The target is an SCP domain-containing protein from Ancylostoma ceylanicum.

Target sequence: MLNSCQHKCFAGSELALGKIQNGKSGYKCPTATNMYKMEYDCDLENSALAYAKQCSLVASAEGTRPGEGENVYKGALVADPEAGVEAAVKSWWGQISQNGLNGQMKFVEFLKDKPDAPTAFTQMAWAKSVKLGCAVVDCNTNTFTVCRYKAAGNIVGEFIYLKGNVCDACQGTCITAEGLCPTP

Starting minibinder: MEIEIELSFIDDGDEIELLILIDIQDNGSRSFSFYIYNKTKKIYQDLKIFIDSEGNVFIEYHYYDLNQ

Here is the predicted structure of the unmutated complex.
């Protein structure tokens, strides 16, 4: 279990600033108008923990978590929960380097439920997911990491984020150095 | 520029769904994404062509056979 609801959260800044490679190419993901700084949420952490403790080692059914997105990671057994989260985040974020997204950043039906699609990356990058909470559990054979997000991302037909000039669609003052809208 | 790509898993008479997404960035970078569902063979294909600001061409291809 993580000891703080407010610990280290988010990687959206480099994506919003156009620094993330799309696929294996030199082509970059477009800059984002509406990438928010995510806030860590203790209720989502408790939701993630309740599921993680079941040690299913697989994603939960969407209907069991209405309004919440989810990423899960079945990792090698590690003693340090922070190392467990770090491995999970590296795996999820790294999906974009193995299989790129369409340049419009649109979550098309073709992506859903495909084994190689970068859908953990898209949930992490989902602009409207402004809160997350994570749990790391020792499941004997594996360390199981679960992060839950609100609002839920990966909605077919919606954009992962809106491409365009950094912060153009912020509701508040742009955190210019990070390229992020402040948490609403 | 001319790019020639031959796609397998499409025969005459197959029922195909195709989605093409095109993006052009201010620096001249371009992407062409072709999502192809062969309903007859139950095969999804994901073809992406990236052209960077220097004109270098990169091609990514993935397929998913729903019968497996």
């Amino acid at each position: 279990m993580l000891n703080s609801c407010q610990h280290k959260c988010f990687a959206g800044s480099e994506l919003a600033l156009g620094k993330i490679q799309n696929g294996k190419s030199g082509y970059k993901c477009p800059t984002a108008t509406n990438m928010y700084k995510m806030e860590y949420d203790c209720d989502l952490e408790n939701s993630a923990l309740a599921y993680a403790k079941q040690c299913s080692l697989v994603a939960s059914a969407e209907g069991t978590r209405p309004g919440e997105g989810e990423n899960v990671y079945k990792g090698a057994l590690v003693a340090d929960p922070e190392a467990g989260v770090e491995a999970a985040v590296k795996s999820w974020w790294g999906q974009i380097s193995q299989n790129g997204l369409n340049g419009q950043m649109k979550f098309v039906e073709f992506l859903k439920d495909k084994p190689d699609a970068p859908t953990a990356f898209t949930q992490m990058a989902w602009a409207k997911s402004v809160k997350l909470g994570c749990a790391v559990v020792d499941c004997n054979t594996n360390t199981f990491t679960v992060c839950r997000y609100k609002a839920a991302g990966n909605i077919v037909g919606e954009f992962i984020y809106l491409k365009g000039n950094v912060c153009d669609a912020c509701q508040g003052t742009c955190i210019t150095a990070e390229g992020l809208c402040p948490t609403p | 520029m001319e790019i020639e790509i031959e796609l397998s898993f499409i025969d005459d008479g197959d029922e195909i769904e195709l989605l093409i997404l095109i993006d052009i960035q201010d620096n001249g970078s371009r992407s062409f994404s072709f999502y192809i569902y062969n309903k007859t063979k139950k095969i999804y294909q994901d073809l992406k062509i990236f052209i960077d600001s220097e004109g270098n061409v990169f091609i990514e291809y993935h397929y998913y056979d729903l019968n497996q």

All structures and outcomes here are computed predictions, not measurements, and real binding may differ.

## Step 1: Positions 44 and 60

Would skipping Tyr44→Phe and Glu60→Arg mean missing a better binder? Binder Tyr44 rests on target Phe110 and Lys114, while Glu60 hydrogen-bonds to the target backbone at Lys24 and Gly100.

No, predicted binding declines, so the starting design remains the parent, the best so far. Phe44 keeps its contacts, but Arg60 loses the Gly100 bond, suggesting that bridging these two target loops matters.

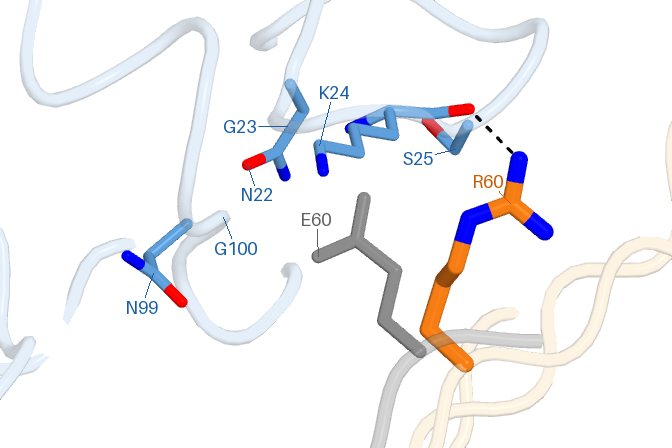
Glu60→Arg near target Lys24 and Gly100, with the old side chain gray, the new one orange and target residues blue. Throughout, dashed lines are the polar contacts of just the one model drawn; the discussion ignores those that don't recur across predictions.

## Step 2: Positions 10 and 25

How do Ile10→Thr and Gln25→Glu change affinity? Ile10 has no steady target contact; Gln25 hydrogen-bonds to the target's Tyr27 and Lys28 backbone.

They are predicted to raise it, making this the parent. Thr10 remains unengaged, while Glu25 forms a salt bridge with target Lys163. The binder's first strand also gains contacts with target Gln104 and Lys106. Better charge pairing may contribute.

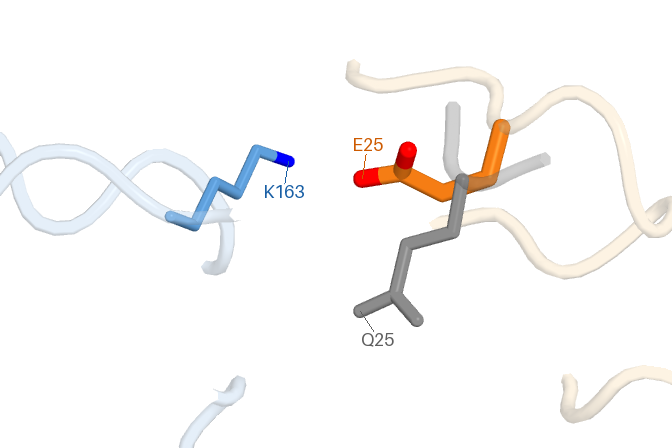
Gln25→Glu beside target Lys163, with the old binder laid onto the new pose.

## Step 3: Positions 21 and 60

Does a variant with Leu21→Asn and Glu60→Asp lose or gain affinity? Leu21 lies against target Asn102 and Gln104, and Glu60 bridges the two loops.

It loses heavily in the prediction. Asn21 adds a hydrogen bond to target Gln104, and Asp60 bonds to target Lys24 and Ser25 but misses Gly100. Aspartate may be too short, and losing leucine's nonpolar surface may also hurt.

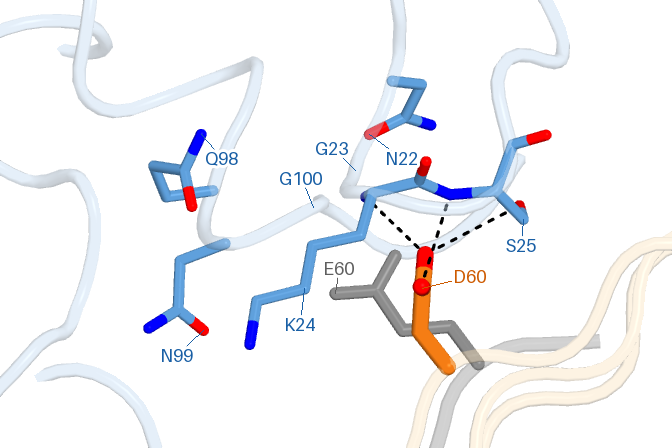
Glu60→Asp among target Lys24, Ser25 and Gly100.

## Step 4: Positions 37, 52, 58 and 60

Is binding gained or reduced with Tyr37→Ile, Asp52→Glu, Phe58→Thr and Glu60→Gln? Tyr37 meets target Phe110, Asp52 grazes target Tyr27, Phe58 covers target Ser25 through Tyr27, and Glu60 spans the loops.

Predicted binding is sharply reduced. The variant cannot be placed reliably, so contacts cannot tell us which replacement is responsible.

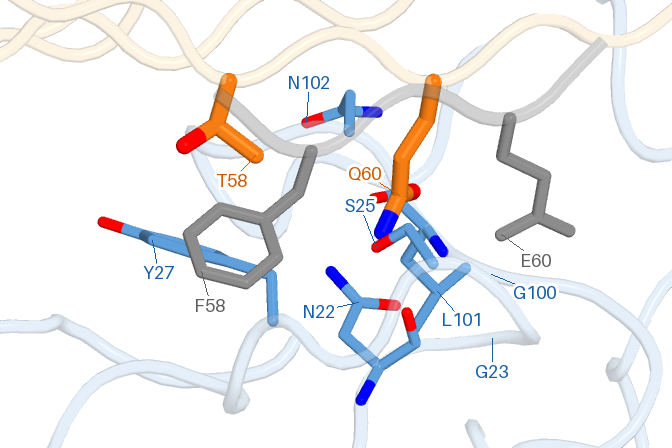
Glu60→Gln and Phe58→Thr laid onto the parent's pose, near target Ser25, Tyr27 and Gly100.

## Step 5: Positions 19 and 33

Would dropping Leu19→Glu and Ser33→Gln cost us a better binder? Leu19 sits against target Val108 and Phe110, and Ser33 against target Asn102.

No, modelled binding is far weaker. Gln33 keeps its contact, but Glu19 loses Phe110. A charge probably suits this hydrophobic patch poorly, though the bulkier glutamine could share the blame.

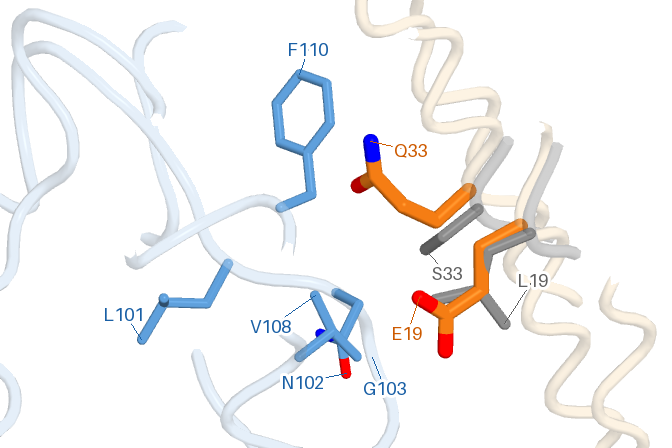
Leu19→Glu and Ser33→Gln by target Asn102, Val108 and Phe110.

## Step 6: Positions 50 and 60

What do Phe50→Met and Glu60→Tyr do to affinity? Phe50 leans on target Tyr27, and Glu60 links target Lys24 and Gly100.

Computed affinity falls steeply. Met50 still meets Tyr27, but Tyr60 trades both backbone bonds for one to target Asn99. The lost bridge is again a plausible cause.

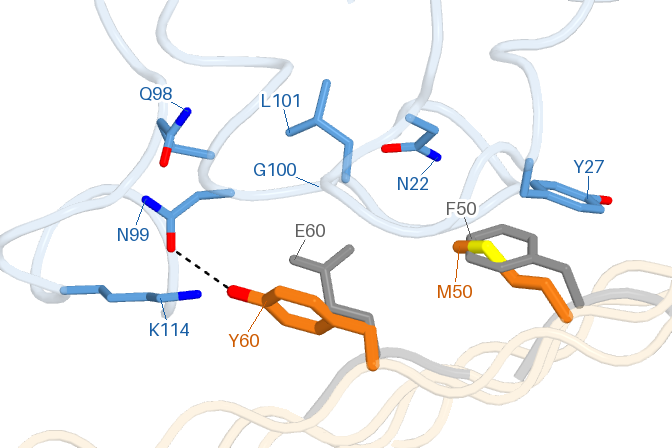
Glu60→Tyr and Phe50→Met near target Tyr27, Asn99 and Gly100.

## Step 7: Positions 25 and 29

Does affinity rise or fall with Glu25→Leu and Ser29→Glu? Glu25 pairs with target Lys163, while Ser29 only brushes target Tyr27.

Neither: predicted affinity is about level, and the parent stays. Leu25 gives up the salt bridge and Glu29 hydrogen-bonds to Tyr27, so the effects may cancel.

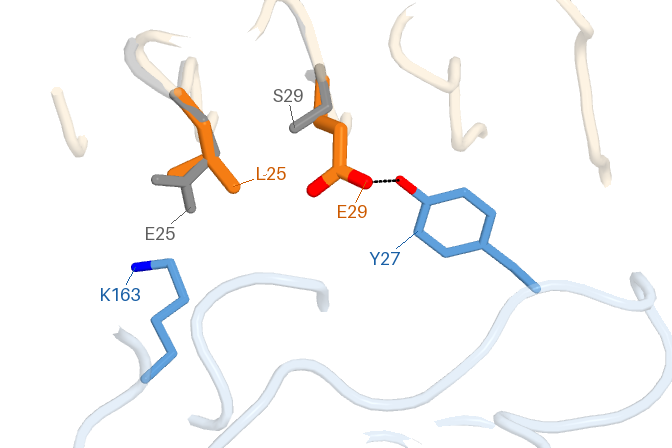
Glu25→Leu and Ser29→Glu with target Tyr27 and Lys163.

## Step 8: Positions 17 and 66

Is binding strengthened or weakened by Glu17→Thr and Leu66→Met? Glu17 touches target Phe110, and Leu66, in a loop, touches target Pro115.

It is expected to stay about the same, and neither replacement is kept. Both contacts fade, suggesting they contribute little.

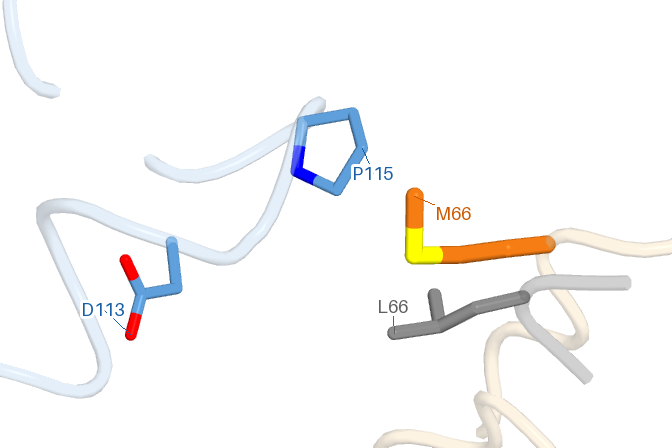
Leu66→Met near target Asp113 and Pro115.

## Step 9: Positions 31, 35, 48 and 62

Would passing over Ser31→Lys, Tyr35→Gln, Lys48→Trp and His62→Glu mean missing an improvement? Ser31 skims target Gly103, and Tyr35 contacts target Asn102, Val108 and Phe110. Lys48 lies along target Gly100 through Asn102, and His62 meets target Lys114.

No, predicted binding is much worse, with no dependable arrangement of the complex. Crowding or the loss of Tyr35's ring could be responsible.

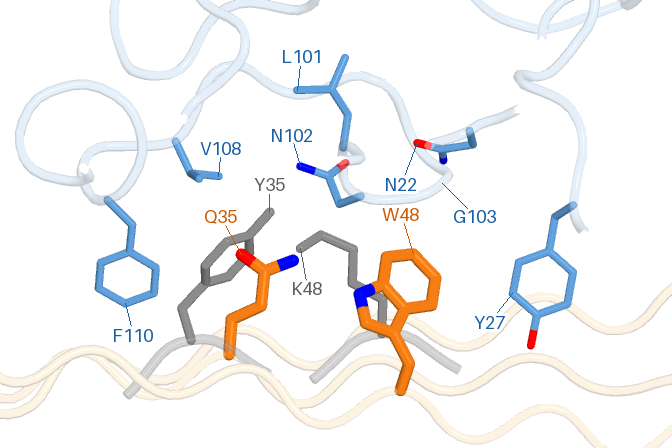
Lys48→Trp and Tyr35→Gln near target Leu101, Asn102 and Phe110.

## Step 10: Positions 31 and 35

How does affinity respond to Ser31→Tyr and Tyr35→Ser? Ser31 just reaches target Gly103; Tyr35 hydrogen-bonds to target Asn102 while covering the hydrophobic patch.

It is predicted to plunge, again without a reliable placement. This step and the previous one both enlarge residue 31 and remove Tyr35, so either change could be the problem.

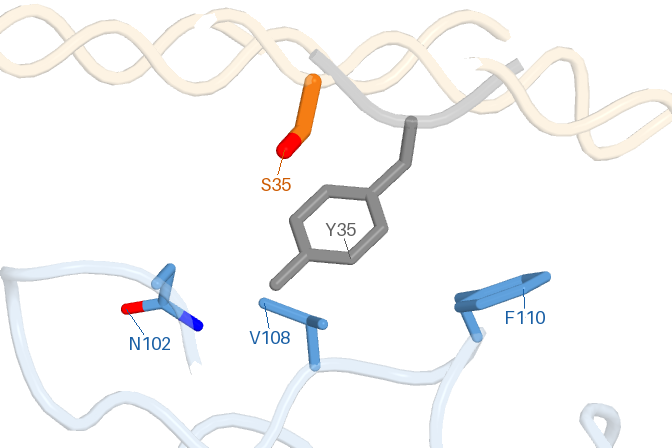
Tyr35→Ser beside target Asn102, Val108 and Phe110.

## Step 11: Positions 46 and 58

Does the Asp46→Asn, Phe58→Leu variant gain or lose affinity against the parent? Asp46 makes a salt bridge with target Lys114, and Phe58 covers target Ser25, Gly26 and Tyr27.

It loses predicted affinity. Neutral Asn46 forfeits the salt bridge and Leu58 misses Gly26; either could explain the decline.

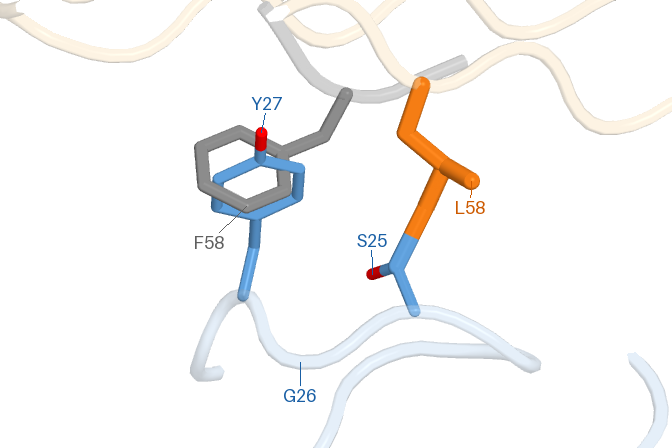
Phe58→Leu against target Ser25, Gly26 and Tyr27.

## Step 12: Positions 17 and 58

Is binding gained or reduced with Glu17→Asp and Phe58→Met? Glu17 adjoins target Phe110, and Phe58 lies on the target's Ser25 loop.

Reduced, in the model. Both replacements keep the same partners, so contacts don't explain it, though a flat ring at 58 may fit the loop better.

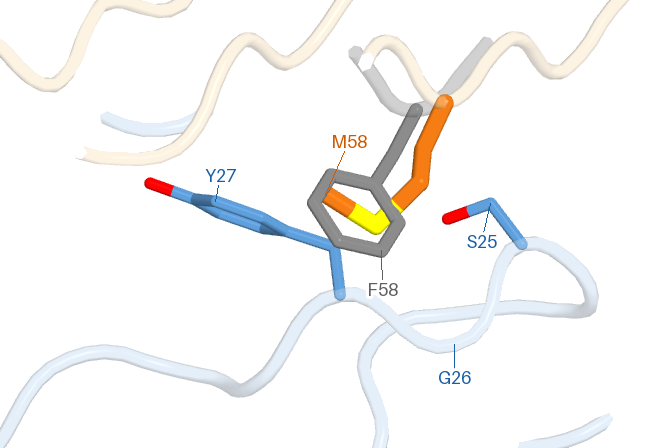
Phe58→Met against target Ser25, Gly26 and Tyr27.

## Step 13: Positions 33 and 59

If we leave out Ser33→Thr and Ile59→Tyr, do we miss a better binder? Ser33 contacts target Asn102, while Ile59 hardly reaches target Ser25.

No, expected binding is similar, so the parent stands. Thr33 retains Asn102 and Tyr59 stays marginal, which may be why both are tolerated.

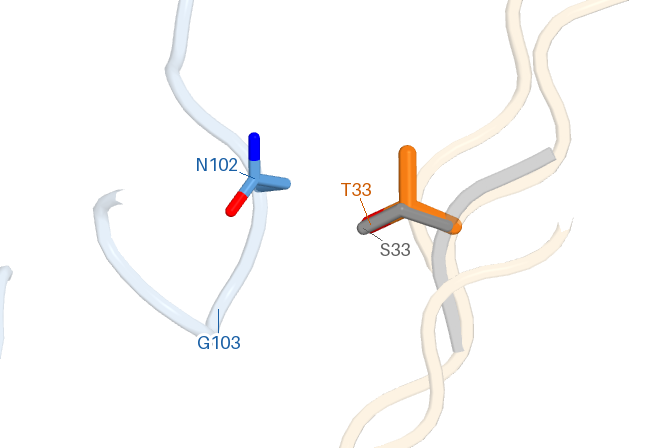
Ser33→Thr beside target Asn102 and Gly103.

## Step 14: Positions 21, 22, 25 and 50

How do Leu21→Asp, Ile22→Tyr, Glu25→Trp and Phe50→Glu affect affinity? Leu21 touches target Asn102 and Gln104, and binder Ile22 makes a backbone hydrogen bond to the latter. Glu25 pairs with target Lys163, and Phe50 meets target Tyr27.

Predicted affinity drops greatly, and the binder shifts. Trp25 and Glu50 contact Tyr27, but Asp21 scarcely reaches Asn102, and the backbone bond and salt bridge disappear. Disturbing the binder's second strand probably outweighs the new contacts.

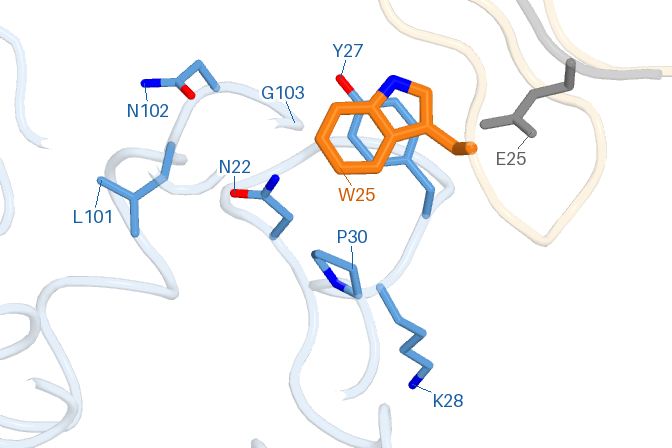
Glu25→Trp near target Tyr27 and Gly103, with the old binder laid onto the new pose.

## Step 15: Positions 50 and 64

Is affinity lost or gained with Phe50→Ala and Tyr64→Leu? Phe50 rests on target Tyr27; Tyr64 contacts target Asn99, Lys114 and Pro115.

Neither, by the prediction, and the parent is retained. Ala50 still touches Tyr27, and Leu64 keeps its packing while losing tyrosine's hydrogen bonds. Neither ring appears essential.

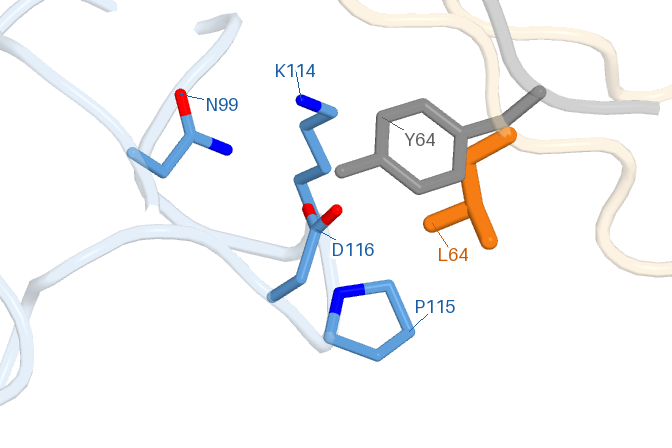
Tyr64→Leu near target Asn99, Lys114 and Pro115.

## Step 16: Positions 29 and 37

Do Ser29→Lys and Tyr37→Leu increase or reduce binding? Ser29 grazes target Tyr27, and Tyr37 presses against target Phe110.

Modelled binding increases, and this becomes the parent. Both keep their partners, and binder Tyr44 now reaches target Asp113. Leucine may fit Phe110 more comfortably, but the contacts give no clear explanation.

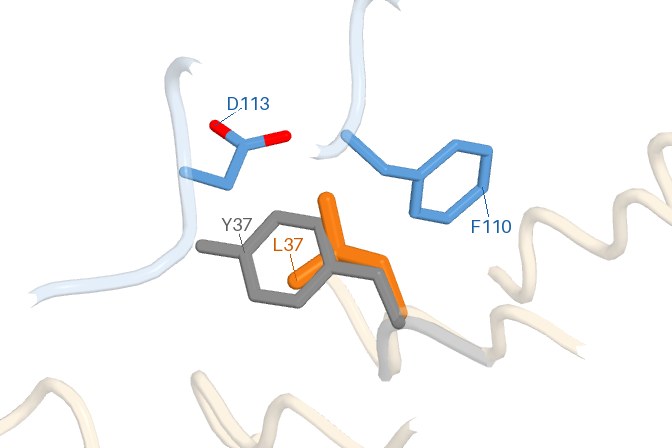
Tyr37→Leu beside target Phe110 and Asp113.

## Step 17: Positions 48 and 62

Would omitting Lys48→Ile and His62→Tyr mean overlooking a better binder? Lys48 hydrogen-bonds to the target's Gly100 backbone, and His62 to target Asn99.

No, computed binding hardly changes, so neither is carried forward. Ile48 rests on target Leu101 and Asn102 without the Gly100 bond, which Tyr62 now makes, perhaps compensating.

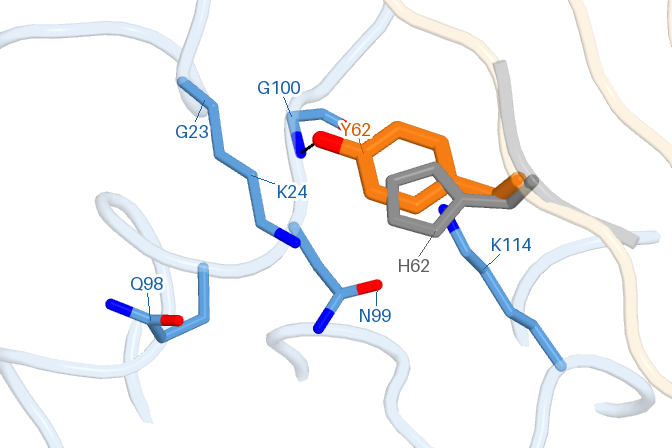
His62→Tyr among target Asn99, Gly100 and Lys114.

## Step 18: Positions 8, 17, 48 and 59

How do Ser8→Glu, Glu17→Lys, Lys48→Asn and Ile59→Thr change affinity? Ser8 has no steady contact, Glu17 touches target Phe110, and Ile59 brushes target Ser25. Lys48 bonds to target Gly100 but sits near the target's likewise positive Lys114.

They are predicted to raise it, and all are kept. Lys17 adds a salt bridge to target Glu109, while Asn48 bonds to the target's Leu101 backbone and removes the like-charge pairing. Glu8 and Thr59 make little or no contact. Improved electrostatics is a likely reason, though no replacement is tested alone.

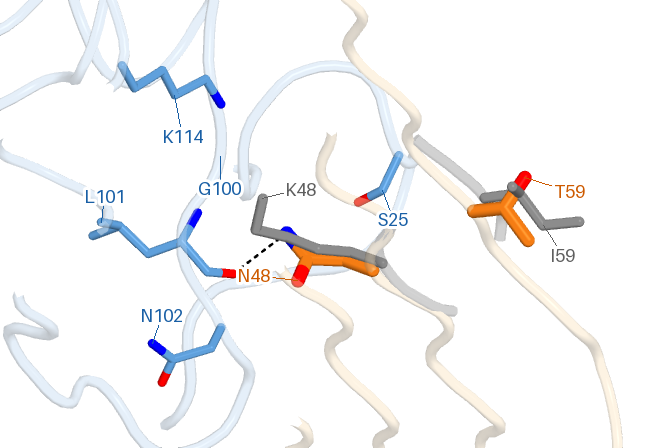
Lys48→Asn and Ile59→Thr near target Ser25, Leu101 and Lys114.

## What this target wants

The best design combines steps 2, 16 and 18 and is predicted to bind far better than the starting one.

Final sequence: MEIEIELEFTDDGDEIKLLILIDIEDNGKRSFSFYILNKTKKIYQDLNIFIDSEGNVFTEYHYYDLNQ

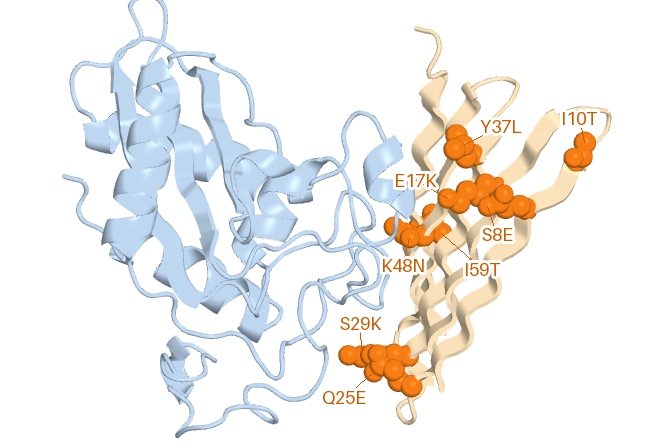
The final complex, with the target pale blue, the binder pale orange and side chains that differ from the start as orange spheres.

The predictions favor nonpolar cover for the target's Val108 and Phe110 patch, supplied by binder Leu19, Tyr35 and Leu37. They also favor binder Leu21 against target Asn102, beside the backbone bond to target Gln104. On the target's loops, binder Phe58 provides a flat ring, and binder Glu60 the reach to link Lys24 with Gly100.

Around these, complementary charges appear useful: binder Asp23 and Glu25 for target Lys163, binder Asp46 for target Lys114, and binder Lys17 for target Glu109. A neutral residue suits binder position 48, while 50 and 64 tolerate smaller nonpolar side chains.

Although replacements always come in groups, the predictions argue against polar or acidic residues at binder positions 19 and 21, bulk at 31 combined with loss of Tyr35, and giving up Phe58 or Glu60.